# Substitutions in a nanobody against a bacterial transporter

The target is a branched-chain amino acid ABC transporter from Neisseriaceae.

Target sequence: MSDYQQAQQQLTEMIDYLRTHQSTDCAAAEREDDDLVRLSLQQRILTPNDSTTIERIDQYYKKFFADKQA

Starting nanobody, numbered sequentially: DVQLVESGGGLVQAGGSLRLSCAASGFTFSDYVMYWGRQAPGKGREWVSGISADGKQTAYASSVKGRFTISRDNAKNTLYLQMNNLKPEDTALYYCARPSSNSVIPGIDDYDHWGQGTQVTVSS

Here is the predicted structure of the unmutated complex.
Amino acid sequence: MSDYQQAQQQLTEMIDYLRTHQSTDCAAAEREDDDLVRLSLQQRILTPNDSTTIERIDQYYKKFFADKQA
Amino acid sequence: DVQLVESGGGLVQAGGSLRLSCAASGFTFSDYVMYWGRQAPGKGREWVSGISADGKQTAYASSVKGRFTISRDNAKNTLYLQMNNLKPEDTALYYCARPSSNSVIPGIDDYDHWGQGTQVTVSS
């Protein structure tokens, strides 16, 4: 799997998580919605030759799931 | 020398409208994703809206979706924010910003340049 394909998969996983794990606290839910729209925008604009952004997506992805509870 | 200069702010009553402009210079504006952000008194910066380099992809914070419209004119190096149905909670310093790359992922305050801002005050 190319780095670009991996980054697109990572975005999909985070988007799916946010869609299925919405907080009941209103302020937290609003922040989660804002994260969701930004990740979705990133997915729509990402190109294979944007290597800096691909690396940043991988770093963000690792932190995103490291902070989640089992 | 990258410069971003916002204008169009002011005092407006609730339910009113304002149109903000951001004049960009010192870089190839059409190559960059651009943002509007805001900072209310005593609060941190809040992302408001983003637009792709070609203007075809947009996204909005949930607090402004349906009321605000981001647009750009790449021939004029200008970013816009049309704000309709303004509410007192929209009161803030509004600024445009350029991300350091075409990265729009959340949780990273990754702007390499932003303007000084234009004040919007919404009275009830």

All structures and changes in binding here are predictions, not measurements.

## Design 1

Q: Binder Ser103 grazes the target, while Pro106, also in CDR3, rests against target Asp35, Arg38, Leu39 and Tyr60. Does changing serine 103 to isoleucine and proline 106 to aspartate retain, exceed or fall short of the starting binding?

A: It is predicted to fall short. Ile103 meets target Thr53 and Arg56, but Asp106 makes little contact, perhaps because its charge suits proline's partly nonpolar site poorly. The parent sequence, meaning the best so far, stays unchanged.

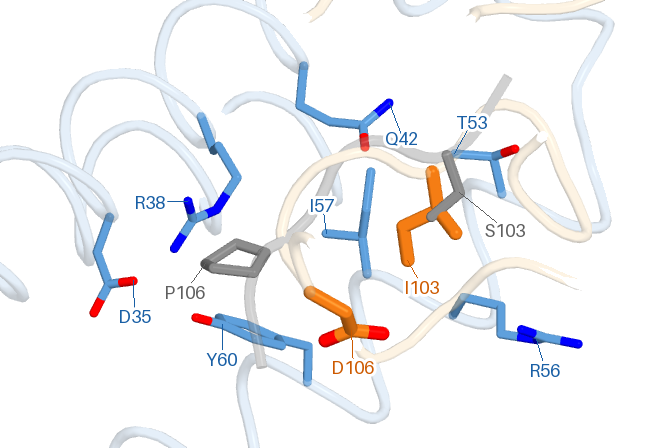
The Ile103 and Asp106 substitutions near target Arg38, Arg56 and Tyr60, with old side chains gray, new ones orange and target residues blue. The close-ups each come from a single predicted structure, whose polar contacts are dashed; the text goes by what most predictions agree on, which may be fewer bonds.

## Design 2

Q: Binder Ile105 contacts target Leu39, Gln42, Arg56, Ile57 and Tyr60, and its backbone hydrogen-bonds to Arg38. Hypothetically, would isoleucine 105 to proline, proline 106 to leucine and glycine 107 to aspartate leave this nanobody worse at binding the target or better?

A: Worse, as modelled. Asp107 pairs with target Lys63, but Pro105 only brushes Arg38. The lost packing probably outweighs the new salt bridge.

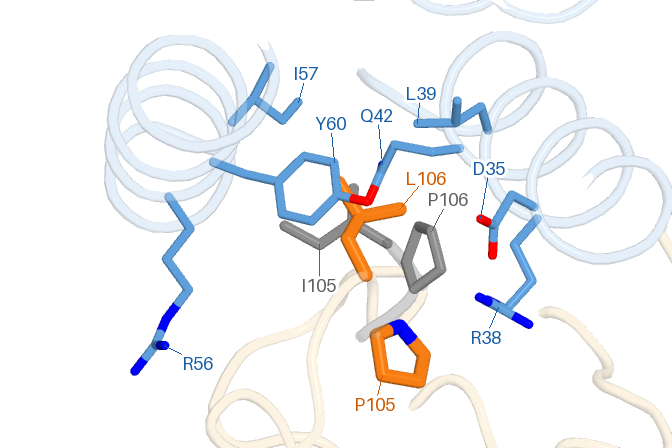
The Pro105 and Leu106 substitutions near target Arg38, Leu39 and Tyr60.

## Design 3

Q: Binder Asn102 hydrogen-bonds through its backbone to target Gln42. Which way does predicted binding move with asparagine 102 to phenylalanine and isoleucine 105 to glycine?

A: Sharply downward. The variant cannot be placed reliably, though glycine plausibly removes a hydrophobic anchor and loosens the loop.

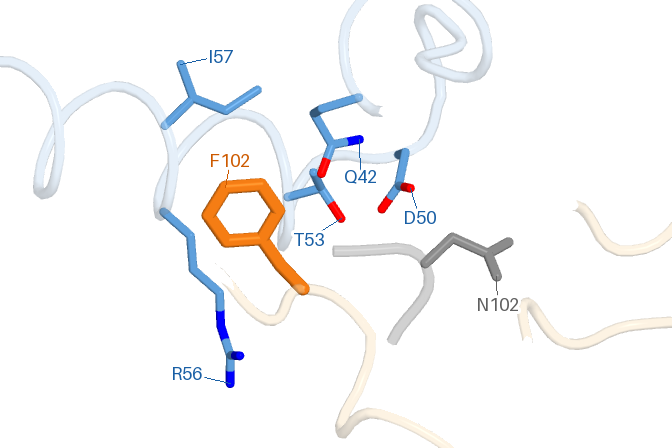
The Phe102 substitution, overlaid on the parent pose, near target Gln42 and Thr53.

## Design 4

Q: How would isoleucine 105 to leucine, amid target Leu39, Ile57 and Tyr60, change the interaction?

A: It is expected to strengthen it, and Leu105 enters the parent sequence. Leucine keeps isoleucine's contacts except target Leu39, so contacts alone do not explain the gain. Its different branching may fit more comfortably.

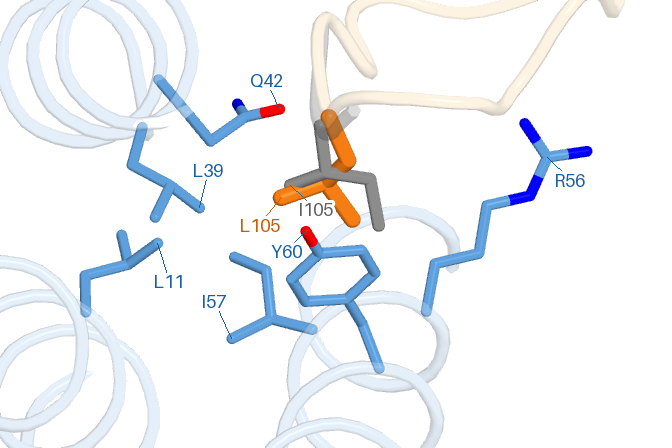
The Leu105 substitution near target Gln42, Ile57 and Tyr60.

## Design 5

Q: In CDR2, Gln57 hydrogen-bonds to target Arg44 and touches Ile45. With glutamine 57 to glutamate and serine 103 to isoleucine, does binding match, exceed or fall short of the parent sequence's?

A: It falls short in the prediction. Glu57 forms a salt bridge with target Arg44, and Ile103 meets Thr53 and Arg56. Binder Ser101 and Leu105 lose contact with that Arg56, which may contribute.

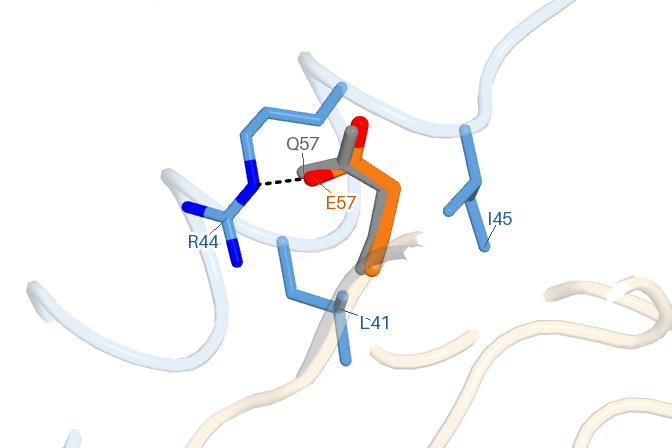
The Glu57 substitution near target Arg44 and Ile45.

## Design 6

Q: Binder Asp110 forms a salt bridge with target Arg56. With aspartate 110 to tryptophan, glutamine 57 to glutamate and proline 106 to arginine, would the nanobody be worse at binding its target or better?

A: Much worse, as computed. Glu57 and Arg106 pair with target Arg44 and Asp35 respectively, but Trp110 finds no stable partner. Repulsion between Arg106 and target Arg38 may add to the cost.

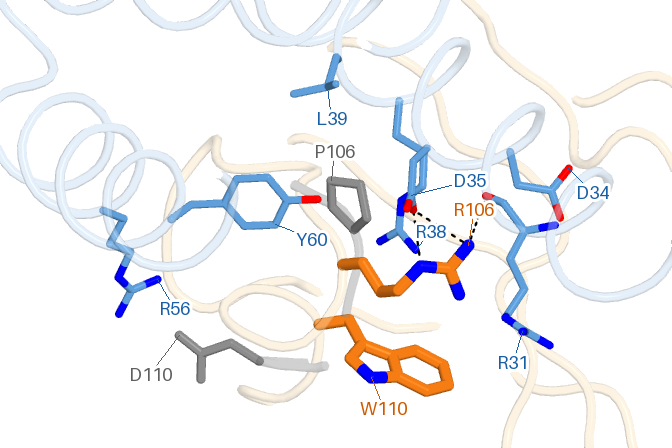
The Arg106 and Trp110 substitutions near target Asp35, Arg38 and Arg56.

## Design 7

Q: Binder Gly50, in CDR2, has no lasting contact, and Gly107 skims target Arg38. Which way does predicted binding move with glycine 50 to isoleucine, serine 103 to isoleucine and glycine 107 to aspartate?

A: Upward, and all three are carried forward. Ile50 lies against target Arg38 and Leu41, and Ile103 against Thr53 and Arg56. Added packing may outweigh placing Asp107 near the target's negative Asp35, but no single substitution can be credited.

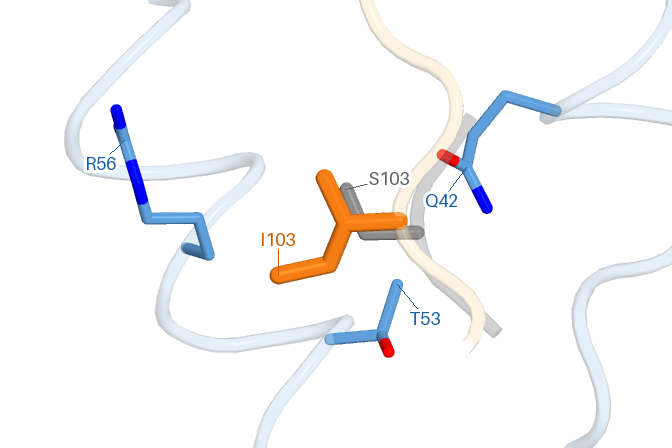
The Ile103 substitution near target Thr53 and Arg56.

## Design 8

Q: Binder Val104 touches target Leu41, Gln42 and Ile45. How would valine 104 to serine, leucine 105 to valine and proline 106 to glutamine change the interaction?

A: They are predicted to weaken it greatly. Ser104 adds hydrogen bonds, but Val105 misses target Ile57, and Gln106 offers only a backbone bond to Arg38. Reduced nonpolar packing is a likely cause.

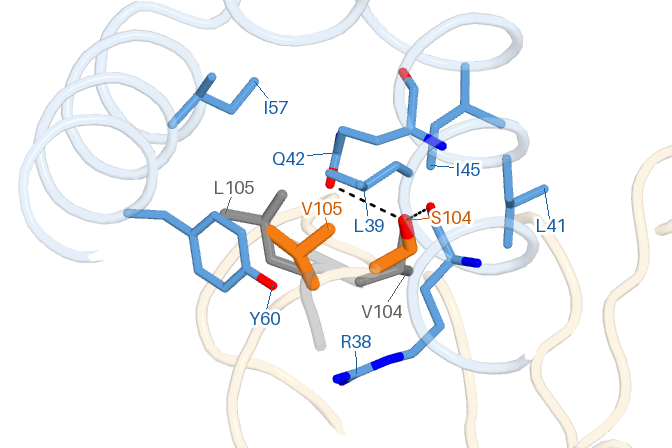
The Ser104 and Val105 substitutions near target Leu41, Gln42 and Ile57.

## Design 9

Q: In CDR1, Tyr35 now hydrogen-bonds to target Arg38. With tyrosine 35 to tryptophan, isoleucine 50 to leucine and proline 106 to asparagine, does predicted binding match, exceed or fall short of the parent sequence's?

A: It falls far short. Leu50 keeps isoleucine's partners, but Trp35 loses the hydrogen bond and Asn106 scarcely reaches the target. Vacating proline's site probably matters.

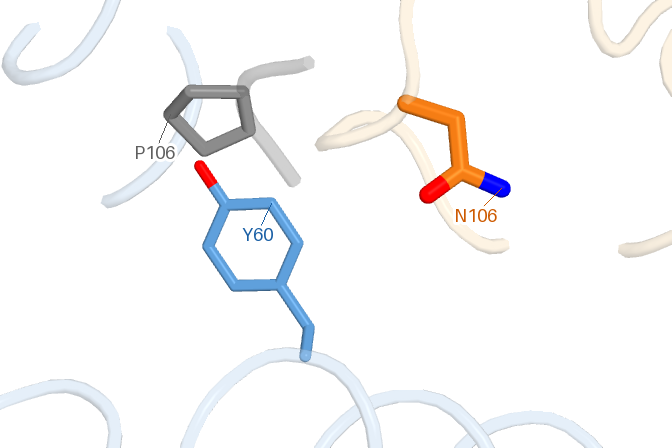
The Asn106 substitution near target Tyr60, with the parent overlaid on the new pose.

## Design 10

Q: Binder Gln57 and Thr58 both hydrogen-bond to target Arg44. Hypothetically, would glutamine 57 to leucine, threonine 58 to aspartate and leucine 105 to aspartate give a worse binder or a better one?

A: A far worse one in the model. Those bonds disappear, and Asp105 pairs with target Arg38 instead of covering Ile57 and Tyr60. A charge seems a poor replacement on that hydrophobic surface.

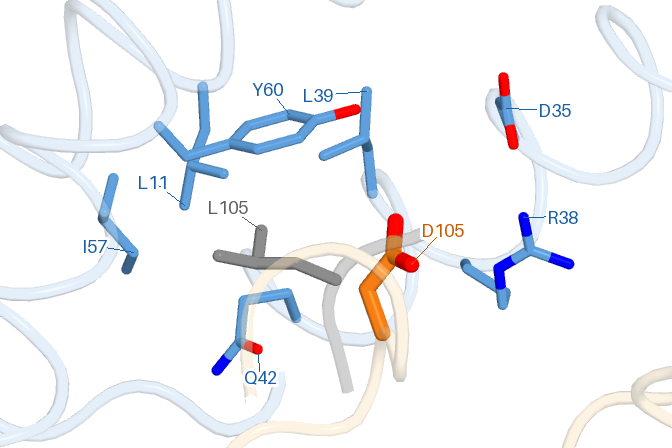
The Asp105 substitution near target Arg38, Ile57 and Tyr60.

## Design 11

Q: The backbones of binder Asn102 and Val104 hold target Gln42. Where does predicted binding go with asparagine 102 to phenylalanine, valine 104 to phenylalanine and proline 106 to leucine?

A: Steeply downward. The nanobody shifts, Phe102 has no stable contact, and Phe104 lands on target Thr53, Arg56 and Ile57. The ring may be too large for valine's site.

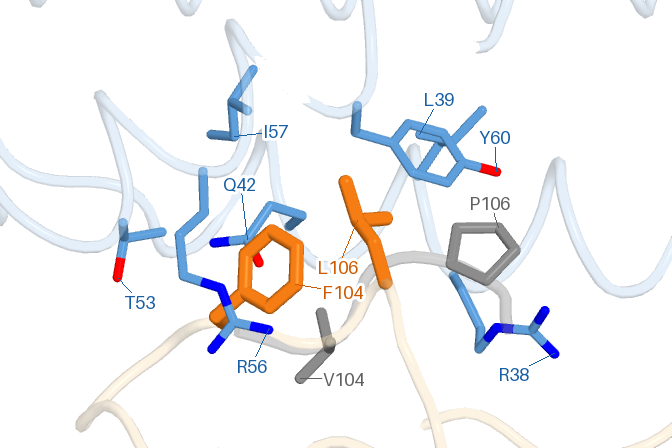
The Phe104 and Leu106 substitutions near target Arg56, Ile57 and Tyr60.

## Design 12

Q: Binder Leu105 and Pro106 both lean on target Tyr60. How would leucine 105 to phenylalanine and proline 106 to leucine change the interaction?

A: They are expected to weaken it considerably. Phe105 packs broadly, but Leu106 keeps only target Tyr60, and binder Tyr35 and Val104 lose their bonds to Arg38. Extra bulk may displace the loop.

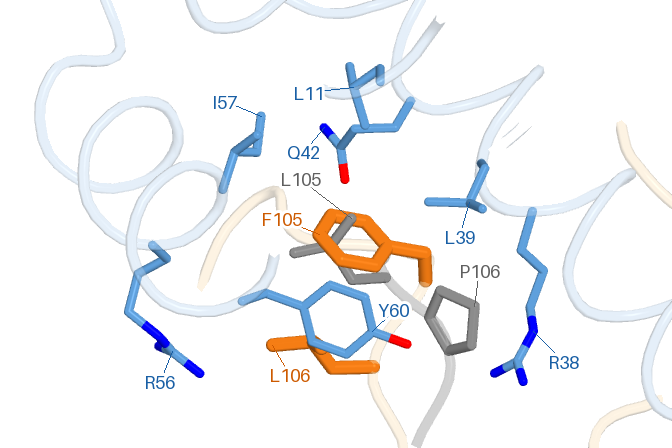
The Phe105 and Leu106 substitutions near target Arg38, Leu39 and Tyr60.

## Design 13

Q: Binder Asn102 bonds to target Gln42, and Pro106 covers Leu39 and Tyr60. Does changing asparagine 102 to leucine and proline 106 to phenylalanine retain, exceed or fall short of the parent sequence's binding?

A: It is computed to fall far short. Leu102 reaches target Gln42, Arg56 and Tyr60, but Phe106 touches only Arg38. Hydrophobicity alone apparently cannot replace proline's shape.

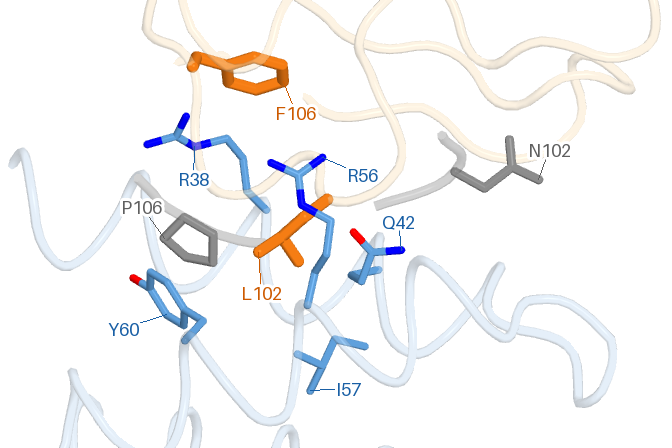
The Leu102 and Phe106 substitutions near target Arg38 and Tyr60, with the parent overlaid on the new pose.

## Design 14

Q: Binder Gln57 still hydrogen-bonds to target Arg44. Would glutamine 57 to glutamate alone leave the nanobody worse at holding the target or better?

A: Neither; predicted binding stays about the same, and glutamine is kept. A salt bridge replaces the hydrogen bond, but the cost of stripping water from the charges may cancel the benefit.

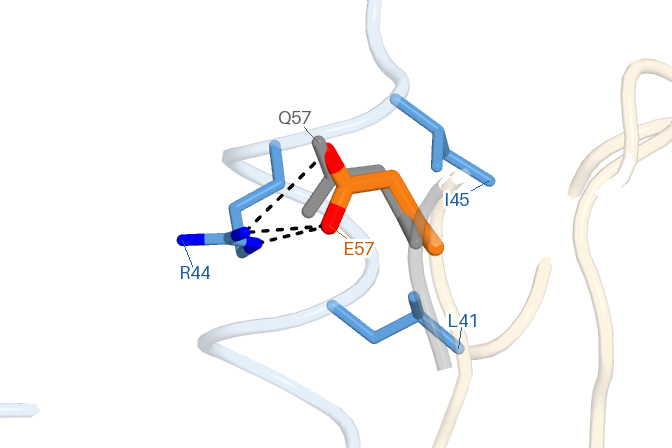
The Glu57 substitution near target Leu41, Arg44 and Ile45.

## Design 15

Q: Binder Tyr35 and the Val104 backbone hydrogen-bond to target Arg38. Which way does predicted binding move with tyrosine 35 to asparagine and valine 104 to threonine?

A: Upward, and both join the parent sequence. Asn35 has no lasting contact, while Thr104 bonds to the target backbone at Arg38 and Gln42 and still touches Leu41. Adding a hydroxyl while keeping valine's shape may help, though neither substitution is tested alone.

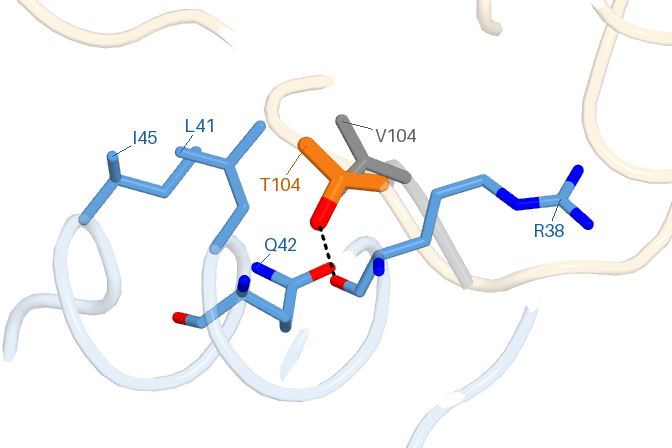
The Thr104 substitution near target Arg38, Leu41 and Gln42.

## Design 16

Q: Binder Gln57 now contacts target Leu41, Arg44 and Ile45, and nearby Ala59 touches target Val37. How would glutamine 57 to tyrosine and alanine 59 to methionine change the interaction?

A: They are predicted to weaken it greatly. Met59 adds target Leu41, but Tyr57 loses Ile45 and the Arg44 hydrogen bond. Some CDR3 contacts also go, suggesting that the added bulk unsettles the wider fit.

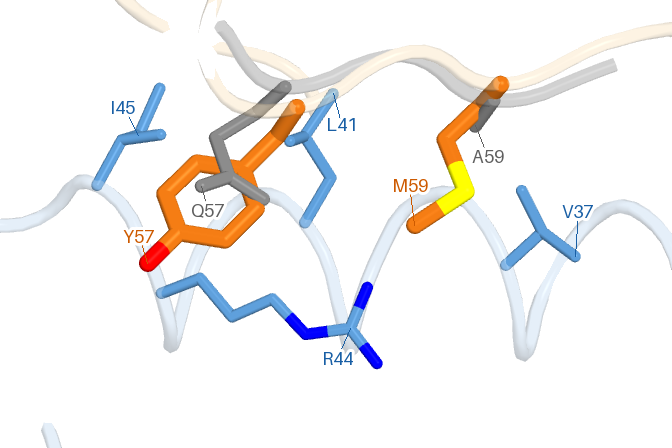
The Tyr57 and Met59 substitutions near target Val37, Leu41 and Arg44.

## Design 17

Q: Binder Thr104 and Pro106 both engage target Arg38. With threonine 104 to valine and proline 106 to leucine, does modelled binding match, exceed or fall short of the parent sequence's?

A: It falls far short. Val104 lacks the hydroxyl's bonds, and Leu106 trades proline's packing for target Arg56 and a backbone bond to Arg38. Both losses may contribute.

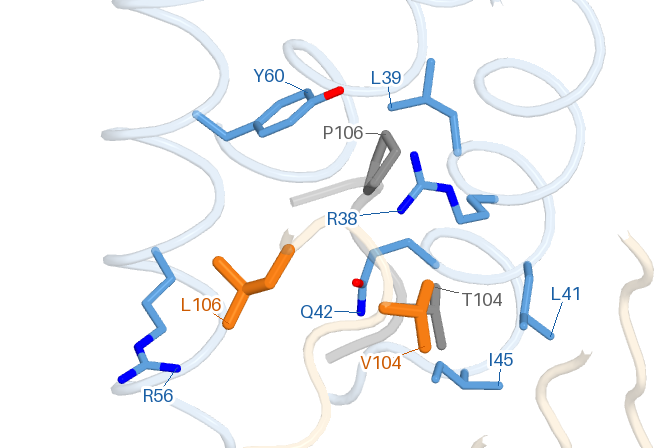
The Val104 and Leu106 substitutions near target Arg38, Gln42 and Arg56.

## Design 18

Q: Binder Asn102 bonds to target Gln42, and Asp107 now forms a salt bridge with target Arg56. Would asparagine 102 to isoleucine and aspartate 107 to threonine yield a worse binder than the parent sequence or a better one?

A: A much worse one, by prediction. Ile102 moves to target Asp50 and Thr53, and Thr107 makes little contact. Losing the salt bridge and the Gln42 bond plausibly explains the drop.

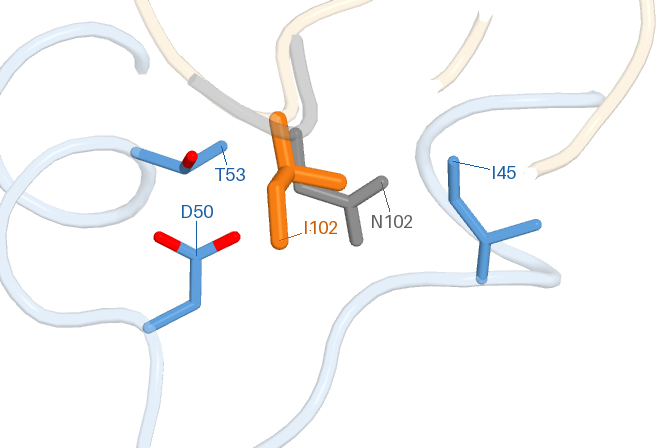
The Ile102 substitution near target Asp50 and Thr53.

## Design 19

Q: Binder Pro106 still sits against target Asp35, Arg38, Leu39 and Tyr60. Where does predicted binding go with proline 106 to lysine?

A: Sharply downward. Lys106 merely grazes target Arg38. This lone substitution suggests that a flexible, positive chain cannot stand in for the compact, rigid ring.

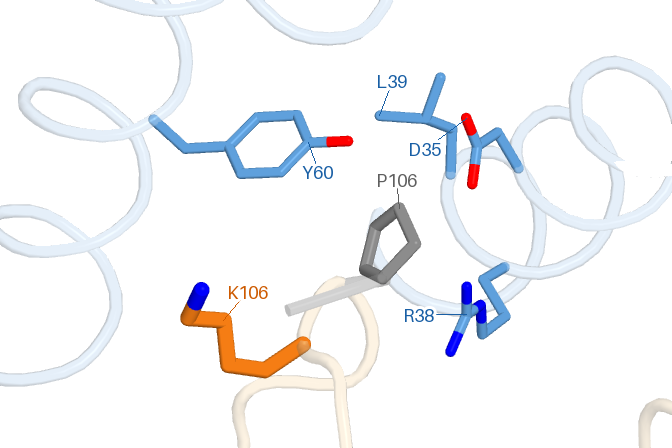
The Lys106 substitution near target Asp35, Arg38, Leu39 and Tyr60.

## What the predictions favor

Design 15 is the best overall, with a confidently modelled interface and far better predicted binding than the start. It carries Asn35, Ile50, Ile103, Thr104, Leu105 and Asp107.

Final sequence: DVQLVESGGGLVQAGGSLRLSCAASGFTFSDYVMNWGRQAPGKGREWVSIISADGKQTAYASSVKGRFTISRDNAKNTLYLQMNNLKPEDTALYYCARPSSNITLPDIDDYDHWGQGTQVTVSS

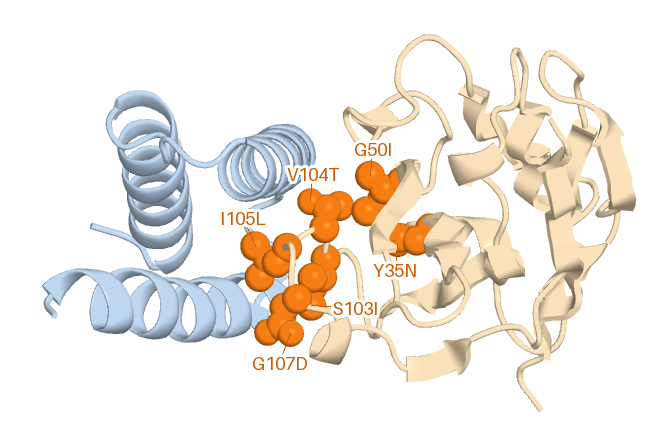
The final complex, with the target pale blue, the binder pale orange and substituted side chains as orange spheres.

CDR3 carries most of the interface against the target's helices. The predictions favor a small branched residue at 104, with threonine able to bond to the target backbone, leucine at 105 against target Ile57 and Tyr60, and proline at 106. Nearby, nonpolar Ile103 and acidic Asp107 and Asp110 engage target Arg56.

Outside CDR3, they favor nonpolar Trp47, Ile50 and small Ala59 along target Val37 and Leu41, with Ser62 bonding to target Glu30 and Asp34. Glutamine or glutamate at 57 suits target Arg44.

They argue against added bulk at 57 and 59 together, aromatic rings at 104 or 105, and shrinking or charging 105, although that evidence comes from combined substitutions. Above all, they favor keeping Pro106, since every design that replaces it is predicted to bind worse.